User: A tryptophan sits among the helices at this site on an Rrf2 family transcriptional regulator from Hyphomicrobiales, the target of a 70-residue minibinder.

Target sequence: MKLQQATRYAIWAAVETASRPGELVSAGDLAAKFGVSQHHLAKVLRTLALAKIVSSTRGPAGGCMFIADPRRLTLYDIVSLFESDWWNSENGVREGKGTTVADEVSRVLREIDRITSATLRSVTIQTLINNAARRRRREAAEKAGAGPSAQAEALEAAAKAAGG

Starting binder: SAEVVEILRQWFSVAGDTVDLFSEEGFAEFDRFAAERFPDIPPEDVAKAKRVLREFRDIFEPFEEALYAN

In silico complex, binder last:
Amino acid sequence: MKLQQATRYAIWAAVETASRPGELVSAGDLAAKFGVSQHHLAKVLRTLALAKIVSSTRGPAGGCMFIADPRRLTLYDIVSLFESDWWNSENGVREGKGTTVADEVSRVLREIDRITSATLRSVTIQTLINNAARRRRREAAEKAGAGPSAQAEALEAAAKAAGG
Amino acid sequence: SAEVVEILRQWFSVAGDTVDLFSEEGFAEFDRFAAERFPDIPPEDVAKAKRVLREFRDIFEPFEEALYAN
Repeated sequence: MKLQQATRYAIWAAVETASRPGELVSAGDLAAKFGVSQHHLAKVLRTLALAKIVSSTRGPAGGCMFIADPRRLTLYDIVSLFESDWWNSENGVREGKGTTVADEVSRVLREIDRITSATLRSVTIQTLINNAARRRRREAAEKAGAGPSAQAEALEAAAKAAGG
Repeated sequence: SAEVVEILRQWFSVAGDTVDLFSEEGFAEFDRFAAERFPDIPPEDVAKAKRVLREFRDIFEPFEEALYAN
């Protein structure tokens, strides 16, 4: 299943702005960080602002600030703004019947899509922020050439959390 | 299928802080999680859950590259 580019930009912008609570983040900085055009990002940010996920101001001191609650805002809430027909495909099961194998594959794909949709409601923006922060910390430690003690501390903390 | 949704819901409630969700390590941790929390789950349902996790990986892999590229 493929998301439109606008949907991907919306998720990226939501995670980035929500990871900087209280900060105004310029659309130009977001576009530069993500390697996307400011034109396309501006349209996405407008949709998020209309949905009250971010606030947006223009001008030299303008920017984008996350205003929703990242512990309550889900991937489903964002995806549904841009992918209005994503789940209507279950109503459009008029794909021509081929072989018995093709019919079984189509049924399995529809089931996977339904489970995926239901699961989007379980993934909050906070979950994505936490995963991104963990990956950033690991990569920053590797880039800085962190010594064995820093790596050992990270491994011990992870083992302690897993051990419960 | 409702059981598969519940496994994934529980997984996403705990996994984001402790493992890279979309890595090979993350998928191995999911296998242990499913075996521990849902010991009687049919292997077919675990496979469905992992297929859904791969759909999320395919959705978010470019996103992770953009965020982690500095």

How do the two fit together?

Advisor: The binder's third helix crosses that tryptophan, target Trp12, its first helix lies along target Ile115 to Val123, and a loop reaches target Asn130 to Arg138. All structures here are modeled, and every verdict on binding is a prediction drawn from them. Each variant is compared with the reference, the best design so far. Substituted residues are always the binder's, and the partners they touch are the target's.

User: What happens with Ser1 to Val and Ile59 to Leu? Ser1 grazes Glu111 and Ile115, while Ile59, in the third helix, rests on Leu3 and makes a backbone hydrogen bond to Arg8.

Advisor: Predicted affinity decreases. Val1 meets Glu111 and Leu59 keeps Leu3, but the bonds to target Arg8 and Met1 disappear. Leucine's different branching may seat the helix less well.

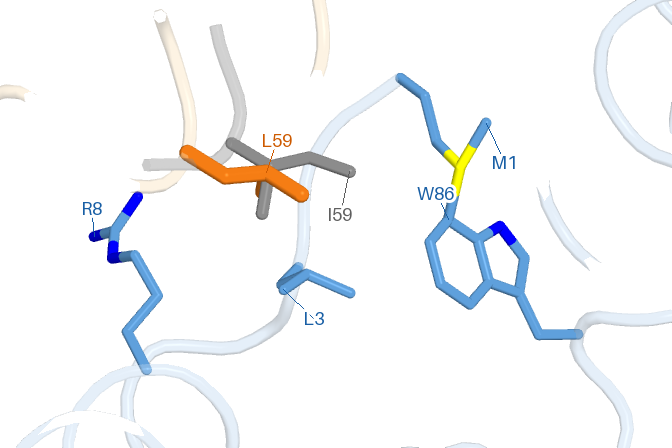
Ile59 to Leu near target Met1, Leu3, Arg8 and Trp86, with the old side chain gray, the new one orange and target residues blue. In every panel, a dashed line is a polar contact in that particular model; the discussion ignores those that don't recur across predictions.

User: And Thr18 to Asn with Glu55 to Arg? Thr18, in the loop, bonds through backbone to Arg134, and third-helix Glu55 hydrogen-bonds to the backbone of Met1.

Advisor: This variant scores below the reference. Asn18 keeps its bond, and Arg55 gains a salt bridge with Asp113 and a hydrogen bond to Thr116. Losing the Met1 bond and binder Val52's packing on Thr116 may outweigh those gains.

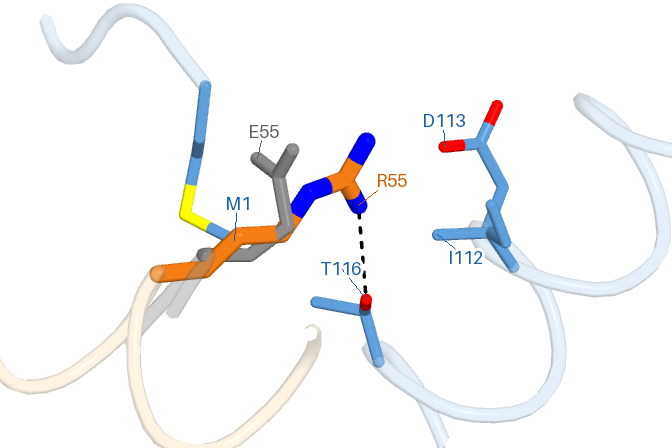
Glu55 to Arg beside target Met1, Ile112, Asp113 and Thr116.

User: What about Glu55 to Asp, along with Val19 to Ala, where the loop brushes Asn131 and Arg134?

Advisor: The pair is expected to reduce affinity. Asp55 keeps the charge but seems too short to bond to Met1. Ala19 gains a backbone bond to Arg135, while the loop trades several existing bonds for others.

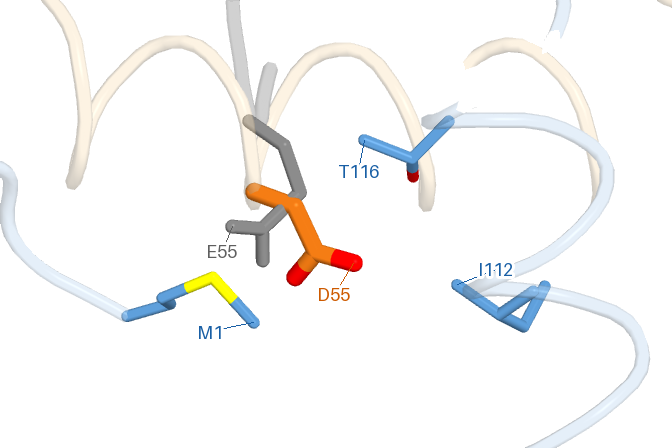
Glu55 to Asp with target Met1, Ile112 and Thr116.

User: Loop residue Asp17 hydrogen-bonds to Asn130, and third-helix Phe60 sits against Ile11 and Leu75. How do Asp17 to Gln and Phe60 to Val fare?

Advisor: Predicted affinity decreases sharply, and no reliable binding arrangement emerges. Valine probably underfills the hydrophobic space the ring occupies, though Gln17 may contribute.

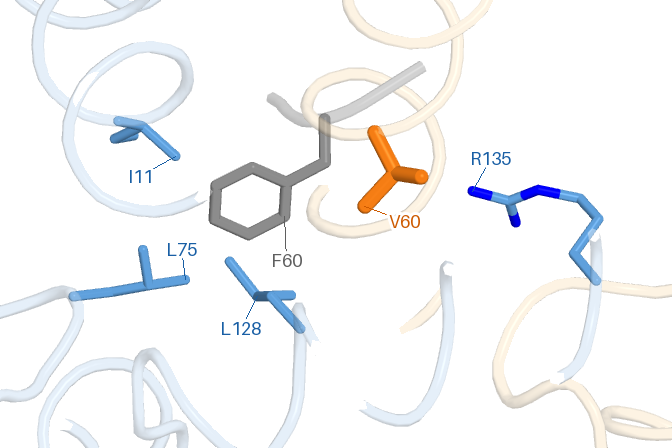
Phe60 to Val among target Ile11, Leu75, Leu128 and Arg135.

User: Suppose Val19 to Tyr and Glu55 to Tyr replace the light loop contact and the Met1 bond?

Advisor: The variant scores far below the reference and cannot be placed with confidence. Tyr55 gives up the carboxylate that suits the target's amino terminus, and either ring might crowd the interface.

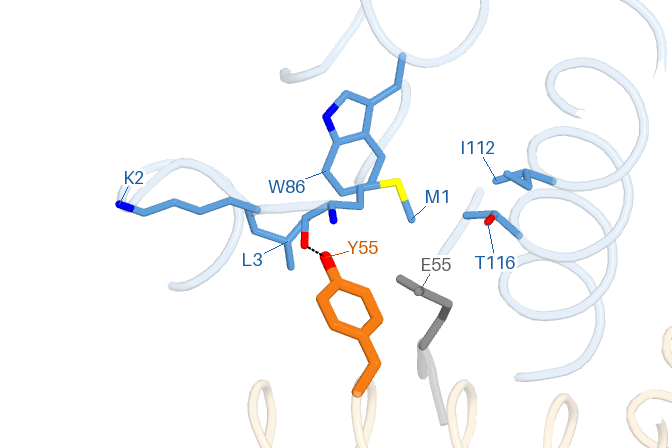
Glu55 to Tyr near target Met1, Lys2, Leu3, Trp86, Ile112 and Thr116.

User: What of Asp20 to Tyr and Phe56 to Tyr? Asp20, in the loop, forms salt bridges with Arg135 and Arg138; third-helix Phe56 contacts Thr116, Thr119 and Leu120.

Advisor: They are expected to reduce affinity greatly, and the modeled complex becomes uncertain. Plausible costs are the missing negative charge and a hydroxyl pushed into largely nonpolar surroundings.

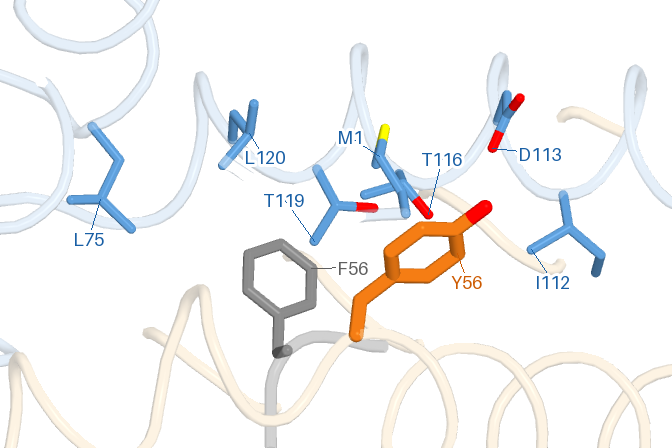
Phe56 to Tyr, overlaid on the earlier pose, near target Thr116, Thr119 and Leu120.

User: How about Asp20 to Ile, again replacing that charge, with Tyr68 to Phe? Tyr68 lies against Arg135 and Glu139 at the third helix's end.

Advisor: Predicted affinity decreases. The binder shifts, Phe68 moves onto Leu128 and Asn131, and Ile20 finds no lasting partner. Both substitutions remove polar groups facing charged residues, which may explain the drift.

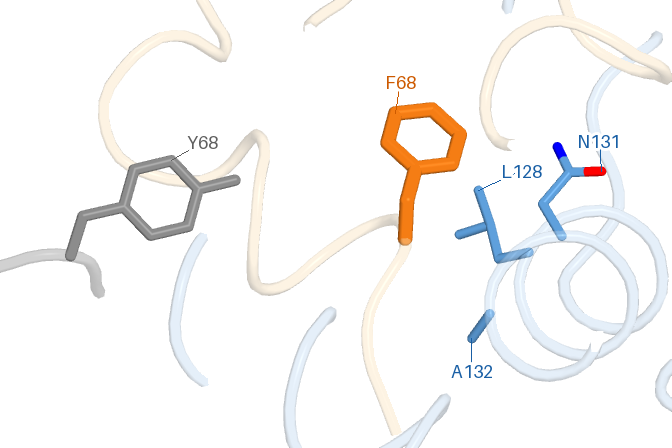
Tyr68 to Phe, with the old binder overlaid on the new pose, beside target Leu128, Asn131 and Ala132.

User: And Tyr68 to Phe combined with Phe63 to Ala? Phe63, in the same helix, covers Ile11, Trp12 and Val15.

Advisor: This scores far below the reference, with no dependable placement. Since Phe68 also appears in the previous, milder loss, suspicion falls on alanine leaving that hydrophobic patch bare.

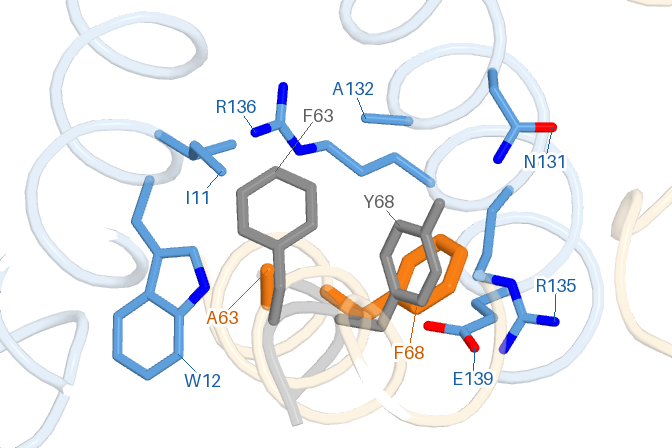
Phe63 to Ala and Tyr68 to Phe, overlaid on the earlier pose, near target Ile11, Trp12, Arg135 and Glu139.

User: First-helix Leu8 rests on Thr119. What follows from Leu8 to Arg, plus Asp17 to Thr at the Asn130 bond?

Advisor: Predicted affinity decreases steeply, and the binder's position is unresolved. Burying a charge between helices is a likely penalty, although the loop changes too.

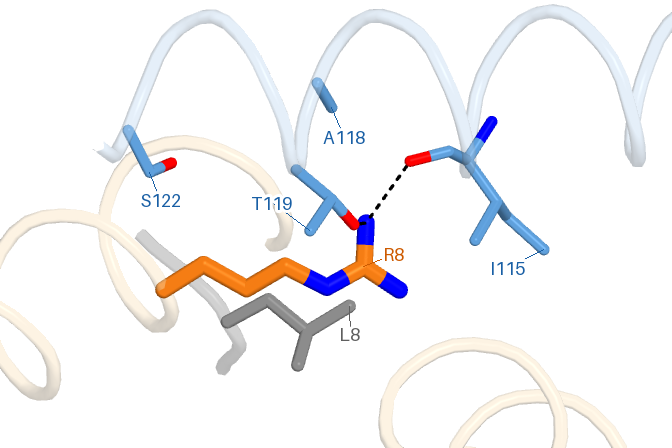
Leu8 to Arg facing target Ile115, Ala118, Thr119 and Ser122.

User: What about Phe63 to Trp on the Trp12 patch, with Glu64 to Tyr, whose glutamate pairs with Arg135?

Advisor: Predicted affinity increases, and this variant becomes the reference. Trp63 spans Trp12, Val15, Phe34 and Ala132 and hydrogen-bonds to Glu16. Tyr64 lies along Ala132, Arg135 and Glu139, bonding to the last. Each ring offers broad packing plus a hydrogen-bond donor, so either could drive the gain. Binder Asp20 also picks up a bond to Asn131.

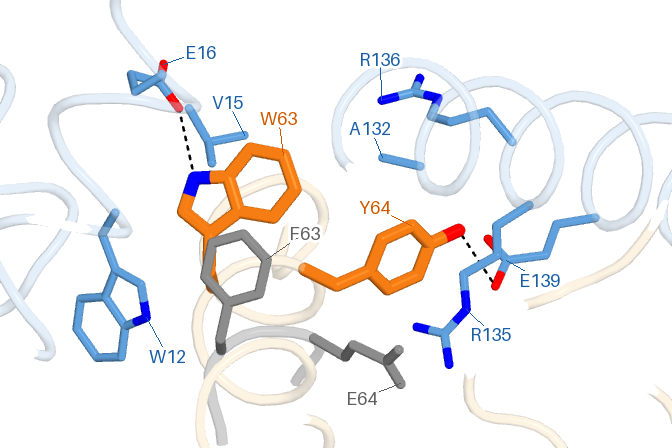
Phe63 to Trp and Glu64 to Tyr with target Trp12, Val15, Glu16, Ala132, Arg135 and Glu139.

User: First-helix Phe12 now touches Ser122 and Val123, with a backbone bond to Thr127. Loop residue Leu21 packs against Asn131 and bonds to it through backbone. What do Phe12 to Lys and Leu21 to Ile do?

Advisor: They score above the reference and are carried forward. Lys12 lies on Ser122 and Thr124, while Ile21 moves onto Val123 and Thr127. Lysine may suit this polar edge, with isoleucine taking over the hydrophobic contact. Binder Asp20 loses its Arg135 salt bridge, but Gly16 gains a backbone bond to Arg134.

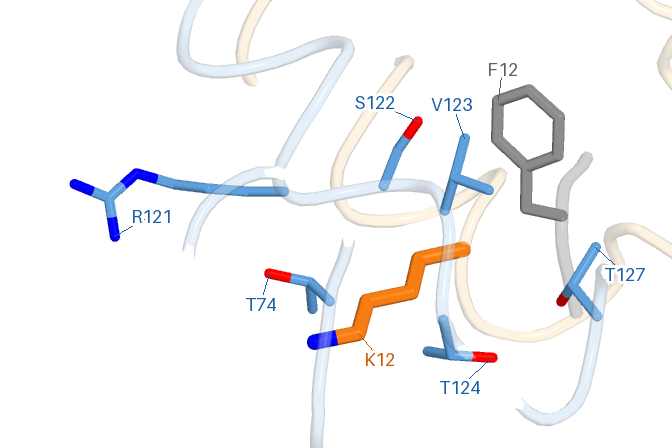
Phe12 to Lys near target Ser122, Val123, Thr124 and Thr127.

User: And Ala15 to Asn with Phe60 to Gln? Ala15, in the loop, has no steady partner, and Phe60 now contacts Ile11, Val15 and Leu128.

Advisor: The variant is expected to reduce affinity markedly. Gln60 retains only Leu128, Asn15 finds nothing, and several loop contacts vanish. A polar amide seems a poor match for this oily pocket.

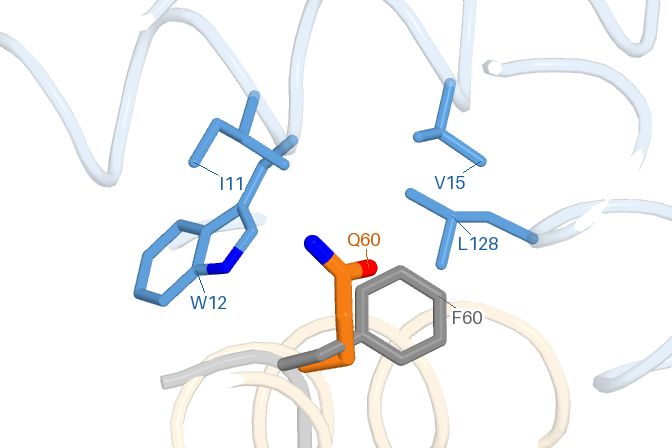
Phe60 to Gln among target Ile11, Trp12, Val15 and Leu128.

User: What if Ala15 to Leu, at that free position, accompanies Ile21 to Leu, where isoleucine touches Val123 and Thr127?

Advisor: Predicted affinity decreases substantially. Leu21 regains its Asn131 bond but leaves Val123 and Thr127, and Leu15 stays unengaged. The lost packing may matter, or binder position 15 may need to stay small, since both enlargements come with large losses.

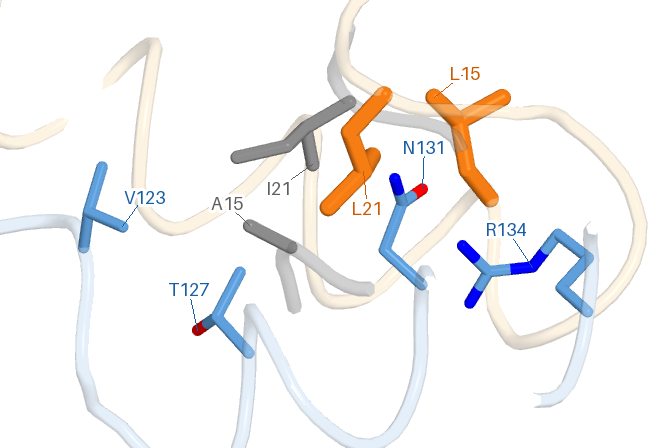
Ala15 to Leu and Ile21 to Leu near target Val123, Thr127, Asn131 and Arg134.

User: How do Asp20 to Ser and Phe60 to Ser compare, given the Asn131 bond and the pocket around Ile11?

Advisor: They score far below the reference, and the model settles on no trustworthy complex. Valine, glutamine and serine at position 60 all accompany large losses, suggesting a need for hydrophobic bulk, though each has a second substitution alongside.

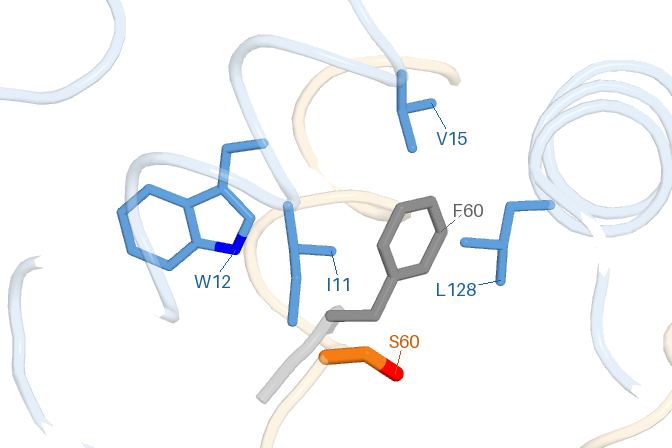
Phe60 to Ser, overlaid on the earlier pose, with target Ile11, Trp12, Val15 and Leu128.

User: In the third helix, Lys48 pairs with Asp113 and leans on Ile115, while Ala49 skims Ile115 and Thr119. What about Lys48 to Tyr and Ala49 to Leu?

Advisor: A large decrease in affinity is predicted. Tyr48 touches Ile112 and Ile115 and bonds to Thr116, while Leu49 adds nothing. The salt bridge is gone and binder Asp45 approaches target Glu111, so charge repulsion may be involved.

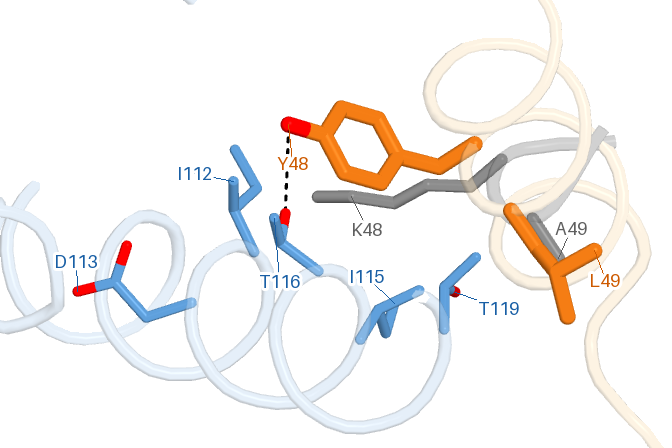
Lys48 to Tyr and Ala49 to Leu near target Ile112, Asp113, Ile115, Thr116 and Thr119.

User: And Lys48 to Arg at that salt bridge, with Leu8 to Met? Leu8 now contacts Ala118, Thr119 and Ser122.

Advisor: These are expected to reduce affinity. Met8 keeps the same partners. Arg48 lies on Ile112 and Ile115 without pairing with Asp113, and binder Asp45 again nears Glu111. Positive charge alone apparently cannot replace lysine's fit.

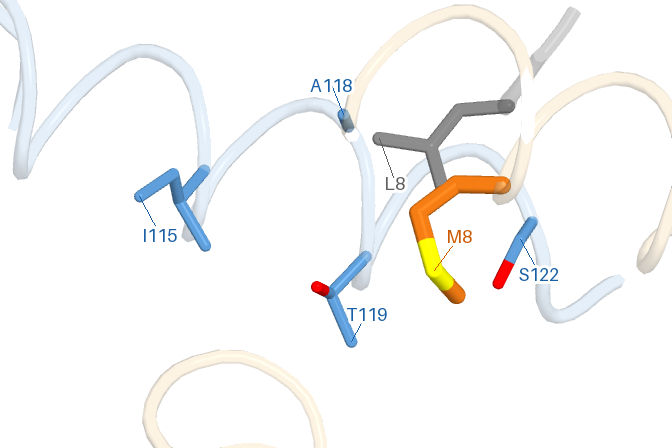
Leu8 to Met against target Ile115, Ala118, Thr119 and Ser122.

User: What happens with Phe56 to Met and Leu67 to His? Phe56 now touches Met1, Leu3, Ile11, Leu75, Val79 and Leu120; Leu67, late in the third helix, just reaches Glu16 and Lys33.

Advisor: Predicted affinity increases, making this the reference. Met56 settles against Leu75, Thr119, Leu120 and Val123, and His67 hydrogen-bonds to Glu16. Flexible, nonpolar methionine may fit more comfortably than a ring, while histidine gives the acid a polar partner. Their shares cannot be separated.

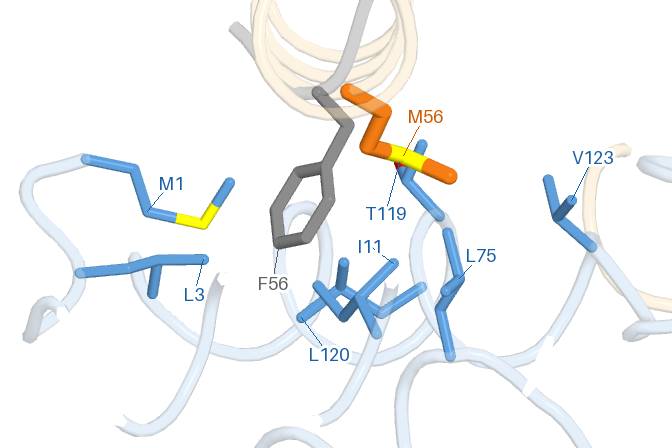
Phe56 to Met among target Met1, Leu3, Ile11, Leu75, Thr119, Leu120 and Val123.

User: What about Asp17 to Glu and Trp63 to Leu? Asp17 now bonds through backbone to Arg134, and Trp63 covers the Trp12 patch and bonds to Glu16.

Advisor: The variant scores below the reference. Glu17 keeps its bond. Leu63 still reaches Trp12, Val15 and Phe34 but loses Ala132 and Glu16, probably because it is smaller and has no donor.

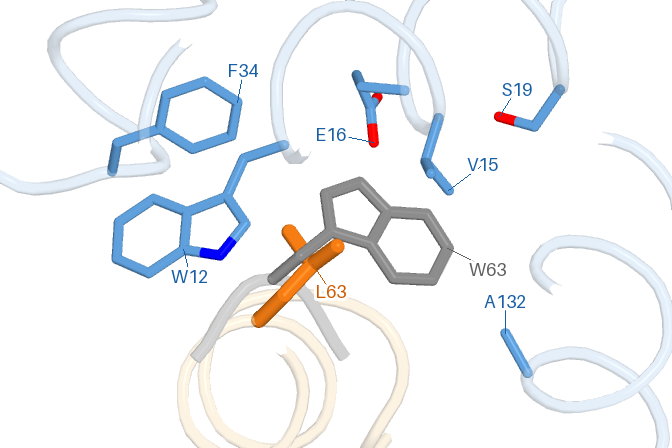
Trp63 to Leu beside target Trp12, Val15, Glu16, Ser19, Phe34 and Ala132.

User: Which design comes out best?

Advisor: The one combining Phe12 to Lys, Leu21 to Ile, Phe56 to Met, Phe63 to Trp, Glu64 to Tyr and Leu67 to His. It scores far above the start, with a confidently modeled interface.

Final binder: SAEVVEILRQWKSVAGDTVDIFSEEGFAEFDRFAAERFPDIPPEDVAKAKRVLREMRDIFEPWYEAHYAN

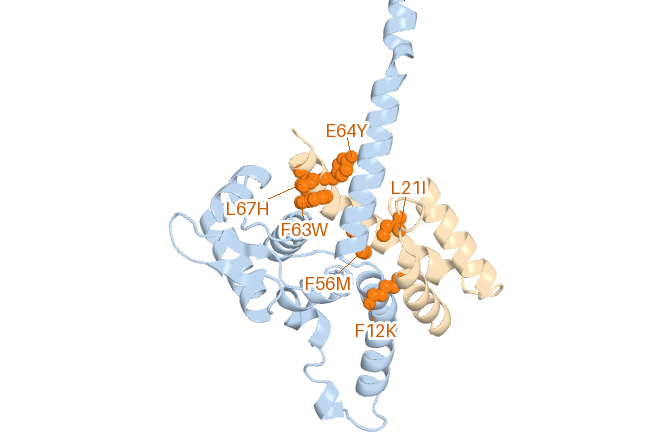
The final complex, with the target pale blue, the binder pale orange and side chains that differ from the start as orange spheres.

User: So what does this target want from a binder?

Advisor: The predictions, all from paired substitutions, favor a hydrophobic center on the binder's third helix: flexible Met56 against target Leu75 and Leu120, bulky Phe60 against Val15 and Leu128, and Trp63 over Trp12 and Phe34. Around it, they favor hydrogen bonds from binder Trp63 and His67 to target Glu16, Tyr64 to Glu139, Glu55 to Met1, and Asp20 to Asn131. Along target Ile115 to Thr124, they favor binder Leu8 and Ile21 for packing, with Lys12 and Lys48 at the edges.

They disfavor small or polar side chains at binder position 60, shrinking 63, tyrosine at 56, charge at 8, enlarging 15, and replacing Asp20, Lys48 or Glu55, even when a replacement makes new contacts.